# Designing a minibinder for a sea urchin protein's β-sheet

The binder covers a largely hydrophobic face of the target's β-sheet and the edge of its C-terminal strand. The target is spermidine/spermine N(1)-acetyltransferase-like protein 1 from Diadema antillarum, possibly just one domain of it.

Target sequence: MADFVVRKGKASDIPSMFRLLRGLDTAETLVDVIPLSEEGLNRDFQQGCFRAFVAERSPSNGARDDVDVIGCILYSPSYSYLTGTALLLHGFYVRSDSAGKYTSSGIFLSKRSLKTYLSIQVLKV

Starting minibinder, 92 residues: MSYDYVRIVMFIEFKDGRVESIDLRELAKNVDKDVVLELLVAVLEEALKMYGVSNRSEVISEFKRAFSEEFDKAKSNPDVDDSFYIPIPIRR

The predicted pose of the binder on its target:
């Protein structure tokens, strides 16, 4: 059982989000084909181009040196003249708690170089 | 009669521009369901607030139930359609 909280991502989370999105937290090697740099990601976040939530592992004993973002989801507002406003997901990465040799998202995408996208839309019937 | 629904669709975009739906079976093998679910719920809640939905707790509860069911199906039944289309009625 993993203790974690989900909270709004903030600028100080950018290094952790960047590492998750690139698979840099594990022994699994991802080919670096994503052209956006950490600096670029930070600049885009500060300019409001996307928003994020992070999943943060709660320290079980108040350990201070175990700041651990174990998942993140990046999204932005989107508009379609057919359906109106929506939230468009740009990135979705979750790290496995088992051994740190695997990232659940990184393994899932390790031979591809693309992010997971999720579109949330309101439909009328 | 018209009802509004929340539609949730997941896909992967490759660097060559190809788009494929996410395979829940592969996701289920490698990802803690609770972490996935709570991240999705956080975004869903923001979307529901944006749309002015009044029954947000009910919609979130139904989403959790439906997502968990689809996640478990994908884990136990490889013939399951890998579409993540989950329409949930909302009220404003």
């Amino acid at each position: 059982m993993a203790d974690f909280v989900v909270r709004k991502g903030k600028a100080s989370d950018i290094p952790s989000m960047f590492r998750l999105l690139r698979g840099l937290d594990t022994a699994e090697t991802l080919v670096d084909v994503i052209p956006l740099s950490e600096e670029g990601l930070n600049r885009d976040f500060q300019q409001g181009c996307f928003r994020a939530f992070v999943a943060e592992r709660s320290p079980s004993n108040g350990a201070r040196d175990d700041v651990d973002v174990i998942g993140c989801i990046l999204y932005s507002p989107s508009y379609s003249y057919l359906t109106g406003t929506a939230l468009l997901l740009h990135g979705f990465y979750v790290r496995s708690d088992s051994a740190g040799k695997y990232t659940s998202s990184g393994i899932f995408l390790s031979k591809r170089s693309l992010k997971t996208y999720l579109s949330i839309q309101v439909l009328k019937v | 009669m018209s009802y509004d629904y929340v539609r949730i669709v997941m896909f992967i975009e490759f660097k060559d521009g190809r788009v494929e739906s996410i395979d829940l079976r592969e996701l289920a093998k490698n990802v803690d369901k609770d972490v996935v679910l709570e991240l999705l719920v956080a975004v869903l809640e923001e979307a529901l607030k944006m749309y002015g939905v009044s029954n947000r707790s009910e919609v979130i509860s139904e989403f959790k139930r439906a997502f968990s069911e689809e996640f478990d199906k994908a884990k136990s039944n490889p013939d399951v359609d890998d579409s993540f289309y989950i329409p949930i009625p909302i009220r404003r």

The binder's first strand pairs with the target's edge strand, around Y117 to L123, while its second helix lies across the sheet. From here on, target residues are marked as such, and all others belong to the binder. Structures and effects on binding are a model's best guesses, not measurements. Each step starts from the running best, and its substitutions are kept only if predicted binding improves.

## The paired strand and its surroundings

Problem 1. Does the combination Y5D, I8L and L40G favour predicted binding or disfavour it?

Solution. It disfavours it. In the first strand, Y5 pairs its backbone with target L123 and rests against target V125, whereas aspartate makes no lasting contact. Glycine at helix position 40 gives up most of the packing against target F92. L8 gains contacts with target I120 and Q121, but the binder shifts and Y3 loses its backbone bond to target V125. Either the strand or the helix losses could be responsible.

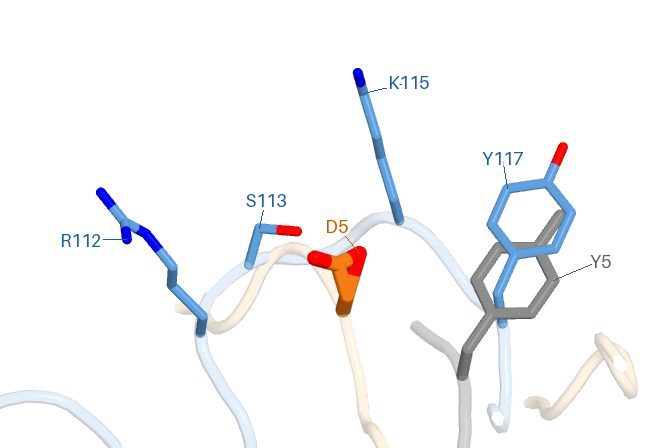
Y5D near target R112, S113, K115 and Y117, with the old binder laid onto the new pose (old side chain gray, new one orange, target residues blue). In every panel, a dashed line is a polar contact in that particular model; some don't hold up in repeat predictions, and the text doesn't count them.

Problem 2. Assess whether I8M, V31L and I90V damage modelled binding.

Solution. They don't; it is stable. M8 reaches target L118 and I120, which isoleucine only grazes. In the loops, L31 keeps the contact with target V94, while the shorter V90 draws back from target V122. Small gains and losses may cancel.

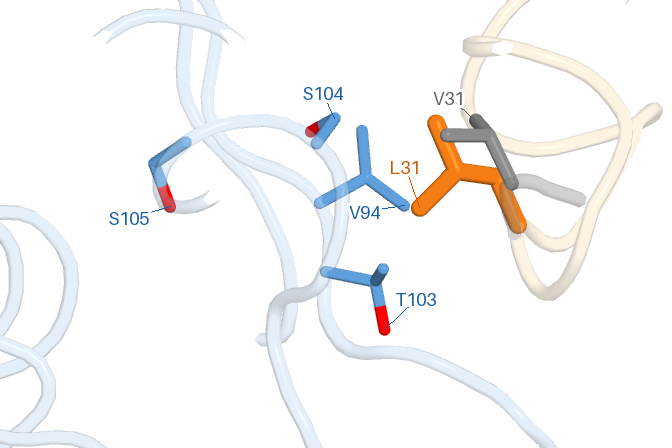
V31L beside target V94, T103, S104 and S105.

Problem 3. Evaluate V6L, N30H and V35L: is the predicted binder better, worse or equivalent?

Solution. Equivalent. L6 in the strand reaches target I120, and L35 in the second helix adds target I70 to its contacts with target F4 and V94. H30, in the first helix, only skims the surface. The extra hydrophobic contact brings no evident net benefit.

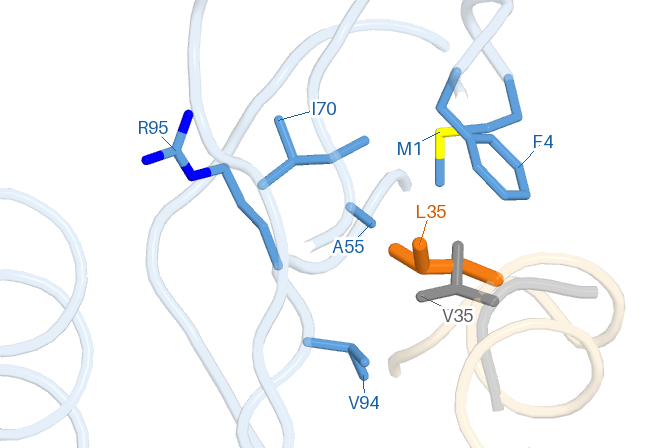
V35L among target F4, A55, I70 and V94.

Problem 4. Is computed binding diminished in the E13V, N30S, V43L variant?

Solution. No, it is undiminished. V13 extends the strand pairing to target L114 and K115, and S30 forms a backbone hydrogen bond to target S96. On the helix, L43 trades target F53 and L89 for target L118. The new bonds bring no overall gain.

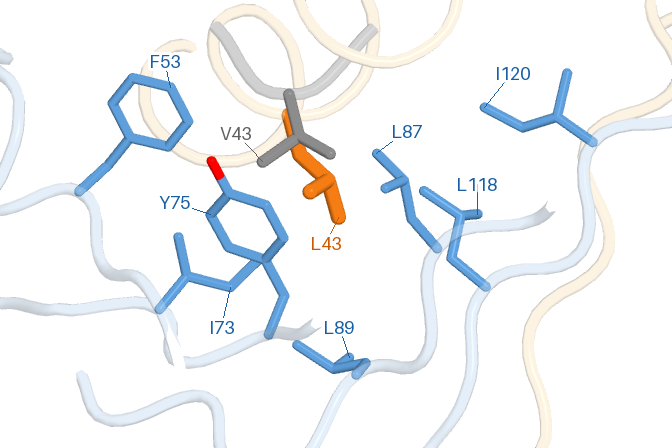
V43L among target F53, I73, Y75, L87, L89 and L118.

Problem 5. Is V9I expected to favour binding or disfavour it?

Solution. Neither, it seems. This strand residue binds target S119 through its backbone, which valine and isoleucine do alike. Both are β-branched and well suited to strands.

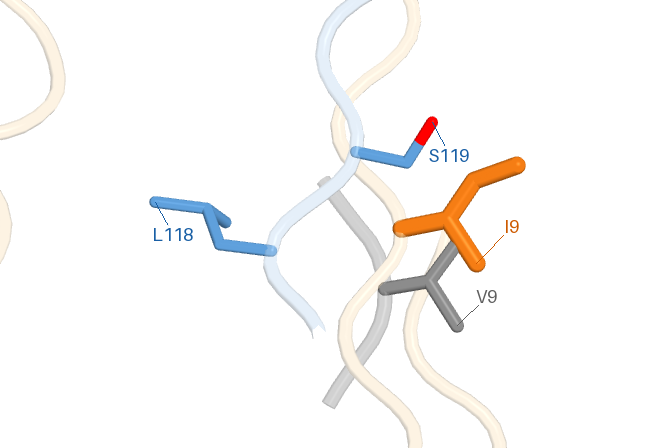
V9I beside target L118 and S119.

Problem 6. Assess whether F14Y, I22P and D23E damage predicted binding.

Solution. They don't; it holds steady. F14, at the strand's end, leans on target R112, loop residue I22 lies against target F108 and T116, and D23 brushes target F108. None of the replacements keeps a consistent contact, suggesting that these interactions contribute little.

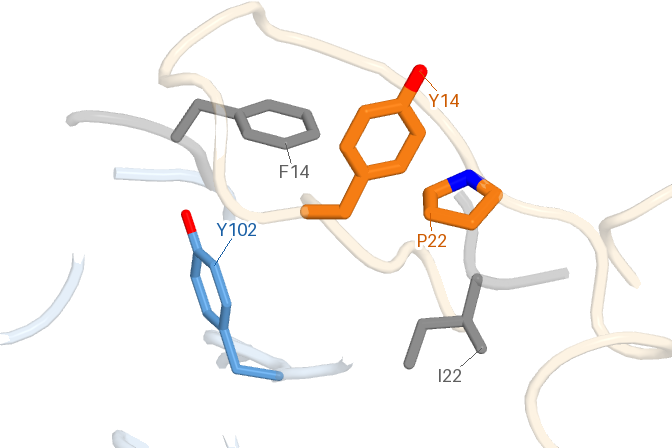
F14Y and I22P with target Y102, the old binder laid onto the new pose.

## The helix across the sheet

Problem 7. Evaluate E46D: is the modelled binder better, worse or equivalent?

Solution. Better, and it replaces the starting design as the running best. E46 forms salt bridges with target K8 and R51, hydrogen-bonds to target Y75 and lies against target Y75 and L87. Aspartate, one methylene shorter, keeps just the bridge to target R51 and the bond to target Y75. Elsewhere, V19 meets target L82. A less flexible side chain may hold these polar partners at lower cost, though the contacts alone do not explain the gain.

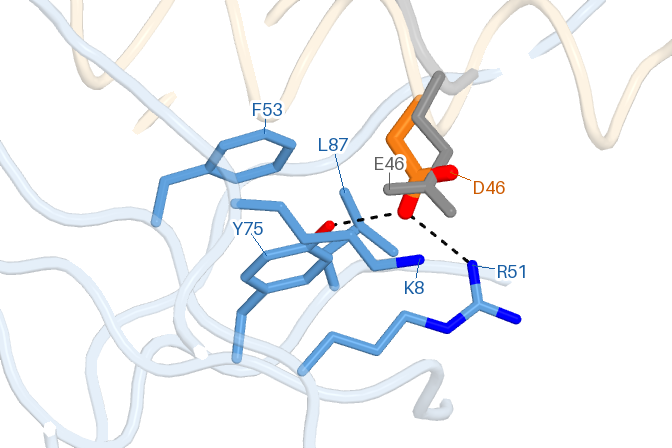
E46D with target K8, R51, F53, Y75 and L87.

Problem 8. Is predicted binding diminished in the E13P, V35F, L40I variant?

Solution. Yes, greatly. E13 in the running best hydrogen-bonds to target K115 and Y117. Proline, which has no backbone NH and fits strands poorly, loses both. The bulky F35 touches more of the sheet, and I40 leaves target F92 for target L118. The binder shifts, breaking backbone bonds at Y3 and R7. Disrupted pairing is a likely cause, but crowding by F35 could contribute.

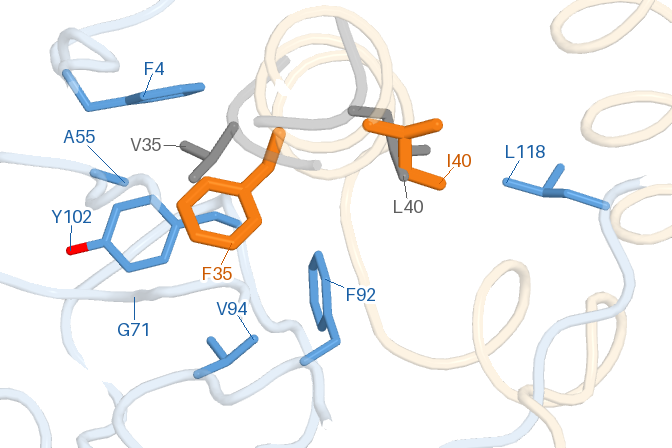
V35F and L40I with target F4, A55, F92, V94 and L118.

Problem 9. Do V35T, L39V and L40S favour computed binding or disfavour it?

Solution. They strongly disfavour it, and the binder can no longer be placed reliably. L39 normally nestles among target V6, F53, A55, I73 and F92, flanked by V35 on target F4 and V94 and by L40 on target F92. Shortening the central residue while making its neighbours polar probably dismantles the hydrophobic core of the interface.

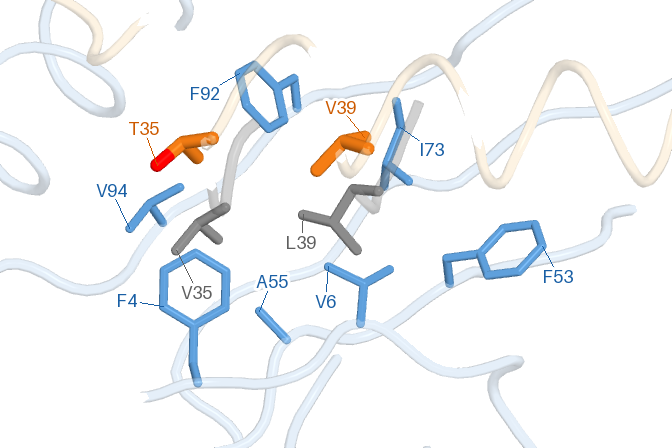
L39V and V35T with target F4, V6, F53, I73, F92 and V94.

Problem 10. Assess whether Y5L, V31G and D46E damage modelled binding.

Solution. They do; it suffers. L5 loses the backbone bond to target L123, and neighbouring Y3 comes unpaired too. Glycine removes the loop side chain that covers target V94 and I107. E46 regains target L87 but reverses the favourable substitution of step 7. Any of the three may contribute.

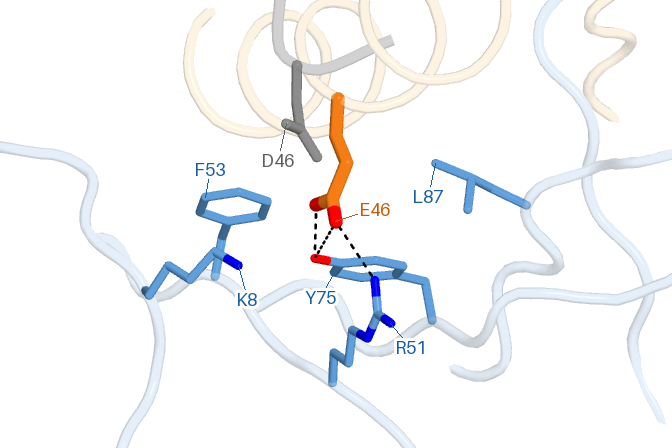
D46E with target K8, R51, F53, Y75 and L87.

Problem 11. Evaluate F14E, N30R and L39W: is the predicted binder better, worse or equivalent?

Solution. Far worse, with no dependable bound arrangement. Tryptophan is plausibly too large for the site that L39 fills between target F53, I73 and F92. However, new charges also replace F14, beside target R112, and N30, beside target S96, so its effect is not isolated.

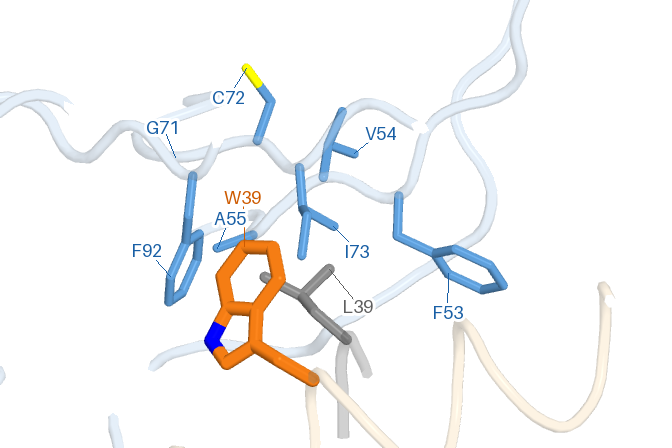
L39W among target F53, A55, G71, I73 and F92.

## The strand's two ends and the outer helices

Problem 12. Is computed binding diminished in the F11Y, I12V, L27M variant?

Solution. No, it is enhanced, and all three substitutions join the running best. Y11 keeps phenylalanine's backbone bond and packing with target Y117, adds a hydrogen bond to target S80, and touches target L82 and S119. V12 stays against target S113, while M27 in the first helix exchanges target F108 for target L109. The added hydroxyl seems to suit this partly polar patch, though the credit may be shared.

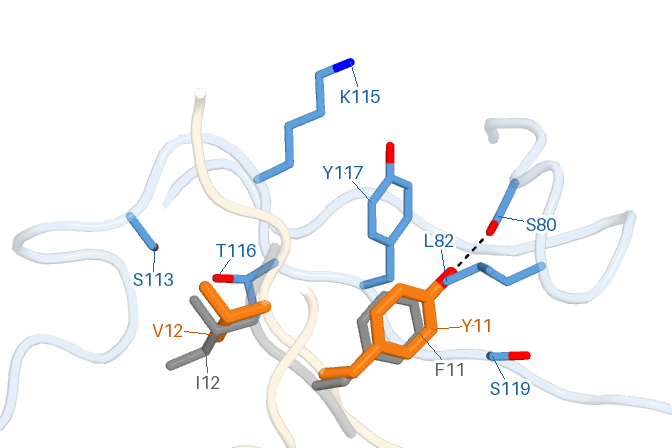
F11Y and I12V with target S80, L82, S113, Y117 and S119.

Problem 13. Does Y5K favour predicted binding or disfavour it?

Solution. It disfavours it. Lysine preserves the pairing and packing with target L123 but here loses target V125, and M27 slips off target L109. In this setting, tyrosine's ring may cover the target's hydrophobic tail better.

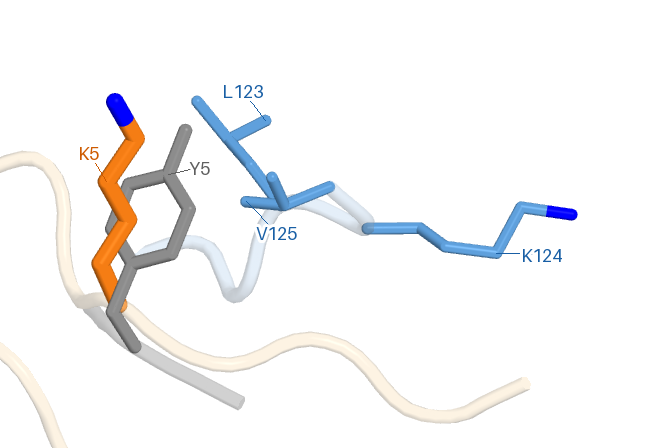
Y5K beside target L123, K124 and V125.

Problem 14. Assess whether F71Y is expected to damage binding.

Solution. It isn't; predicted binding is stable. Position 71 lies in the third helix, where neither ring has a lasting contact with the target.

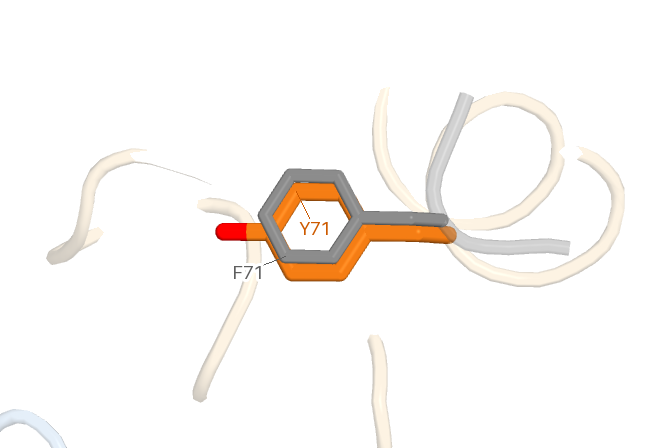
F71Y, with no target residue close enough to be drawn.

Problem 15. Evaluate R7H, E13D and D46E: is the modelled binder better, worse or equivalent?

Solution. Worse. H7 loses arginine's hydrogen bonds to target Q121, and D13, a poor strand former, loses the pairing with target L114 and K115. The binder shifts and Y11 parts from target S80. E46 recovers the salt bridge to target K8, which apparently cannot offset a strand loosened in two places.

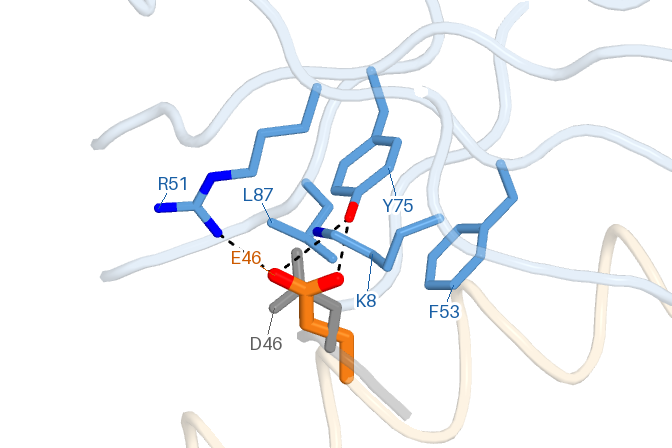
D46E beside target K8, R51, Y75 and L87.

Problem 16. Is predicted binding diminished in the I8M, E13L, E38F variant?

Solution. Yes, it is diminished, and the contacts do not clearly say why. M8 meets target L118, L13 keeps its backbone bonds to target L114 and K115, and helix residue F38 covers target F4 and V6 as glutamate does. M27 does lose target L109, and replacing two charges with hydrophobic groups may carry a cost.

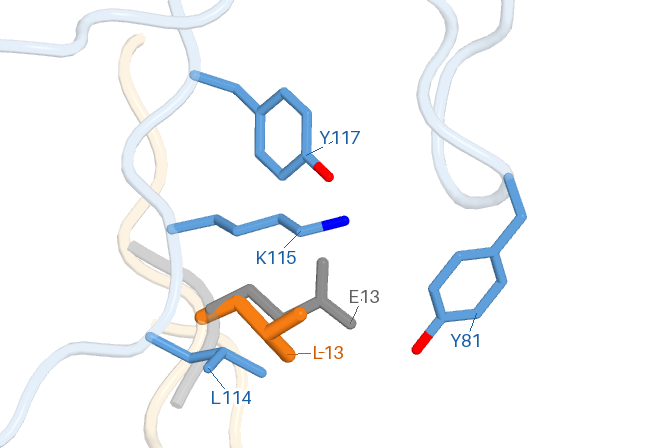
E13L with target Y81, L114, K115 and Y117.

Problem 17. Do Y5K, V9I and A47G favour computed binding or disfavour it?

Solution. They favour it, and this variant becomes the running best. K5 now touches both target L123 and V125, and I9 keeps the backbone bond to target S119. G47 largely gives up alanine's contact with target L87, while nearby L44 gains target L118, and L48 and I8 gain target I120. Removing a methyl group may let the helix settle closer. Y5K alone is unfavourable and V9I neutral in an earlier design, which points to A47G or to the combination.

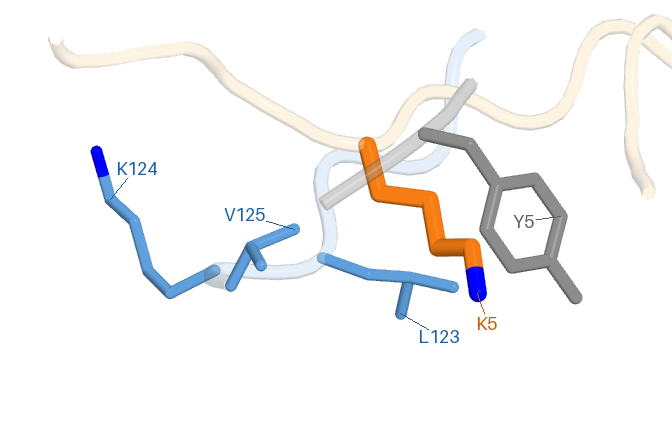
Y5K with target L123, K124 and V125.

## The whole interface

The overall best design comes from step 17. It carries Y5K, V9I, F11Y, I12V, L27M, E46D and A47G, and is predicted to be a far better binder than the start, with a confidently modelled interface.

Final sequence: MSYDKVRIIMYVEFKDGRVESIDLREMAKNVDKDVVLELLVAVLEDGLKMYGVSNRSEVISEFKRAFSEEFDKAKSNPDVDDSFYIPIPIRR

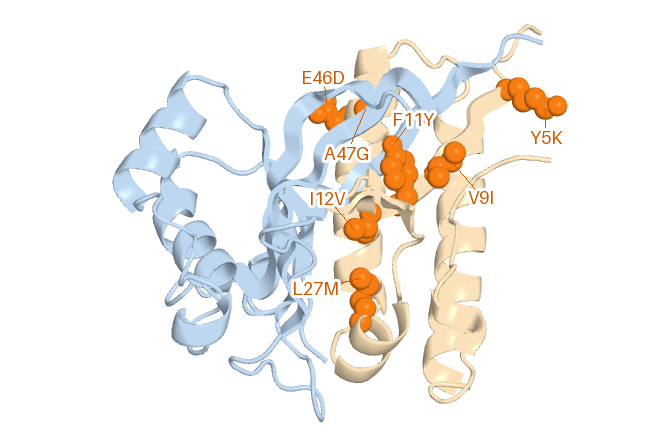
The final complex, with the target pale blue, the binder pale orange and side chains that differ from the start as orange spheres.

Along the target's edge, the predictions favour unbroken backbone pairing from binder positions 5, 7, 9, 11 and 13 to target L123, Q121, S119, Y117 and K115. Position 5 appears to need a side chain that reaches target V125, position 9 accepts valine or isoleucine, and tyrosine at 11 offers both a ring for target Y117 and a hydroxyl for target S80.

Across the sheet, they favour leucine at 39, surrounded by medium-sized aliphatic residues at 35, 40 and 43, with L44 and L48 covering target L118 and I120, perhaps helped by glycine at 47. The clearest single gain comes from aspartate at 46, facing target R51 and Y75.

They disfavour combinations that unpair the strand, such as those with aspartate at 5 or 13 or proline at 13, and those that shrink, overfill or add polarity to the core around L39. Extra contacts alone do not reliably improve predicted binding.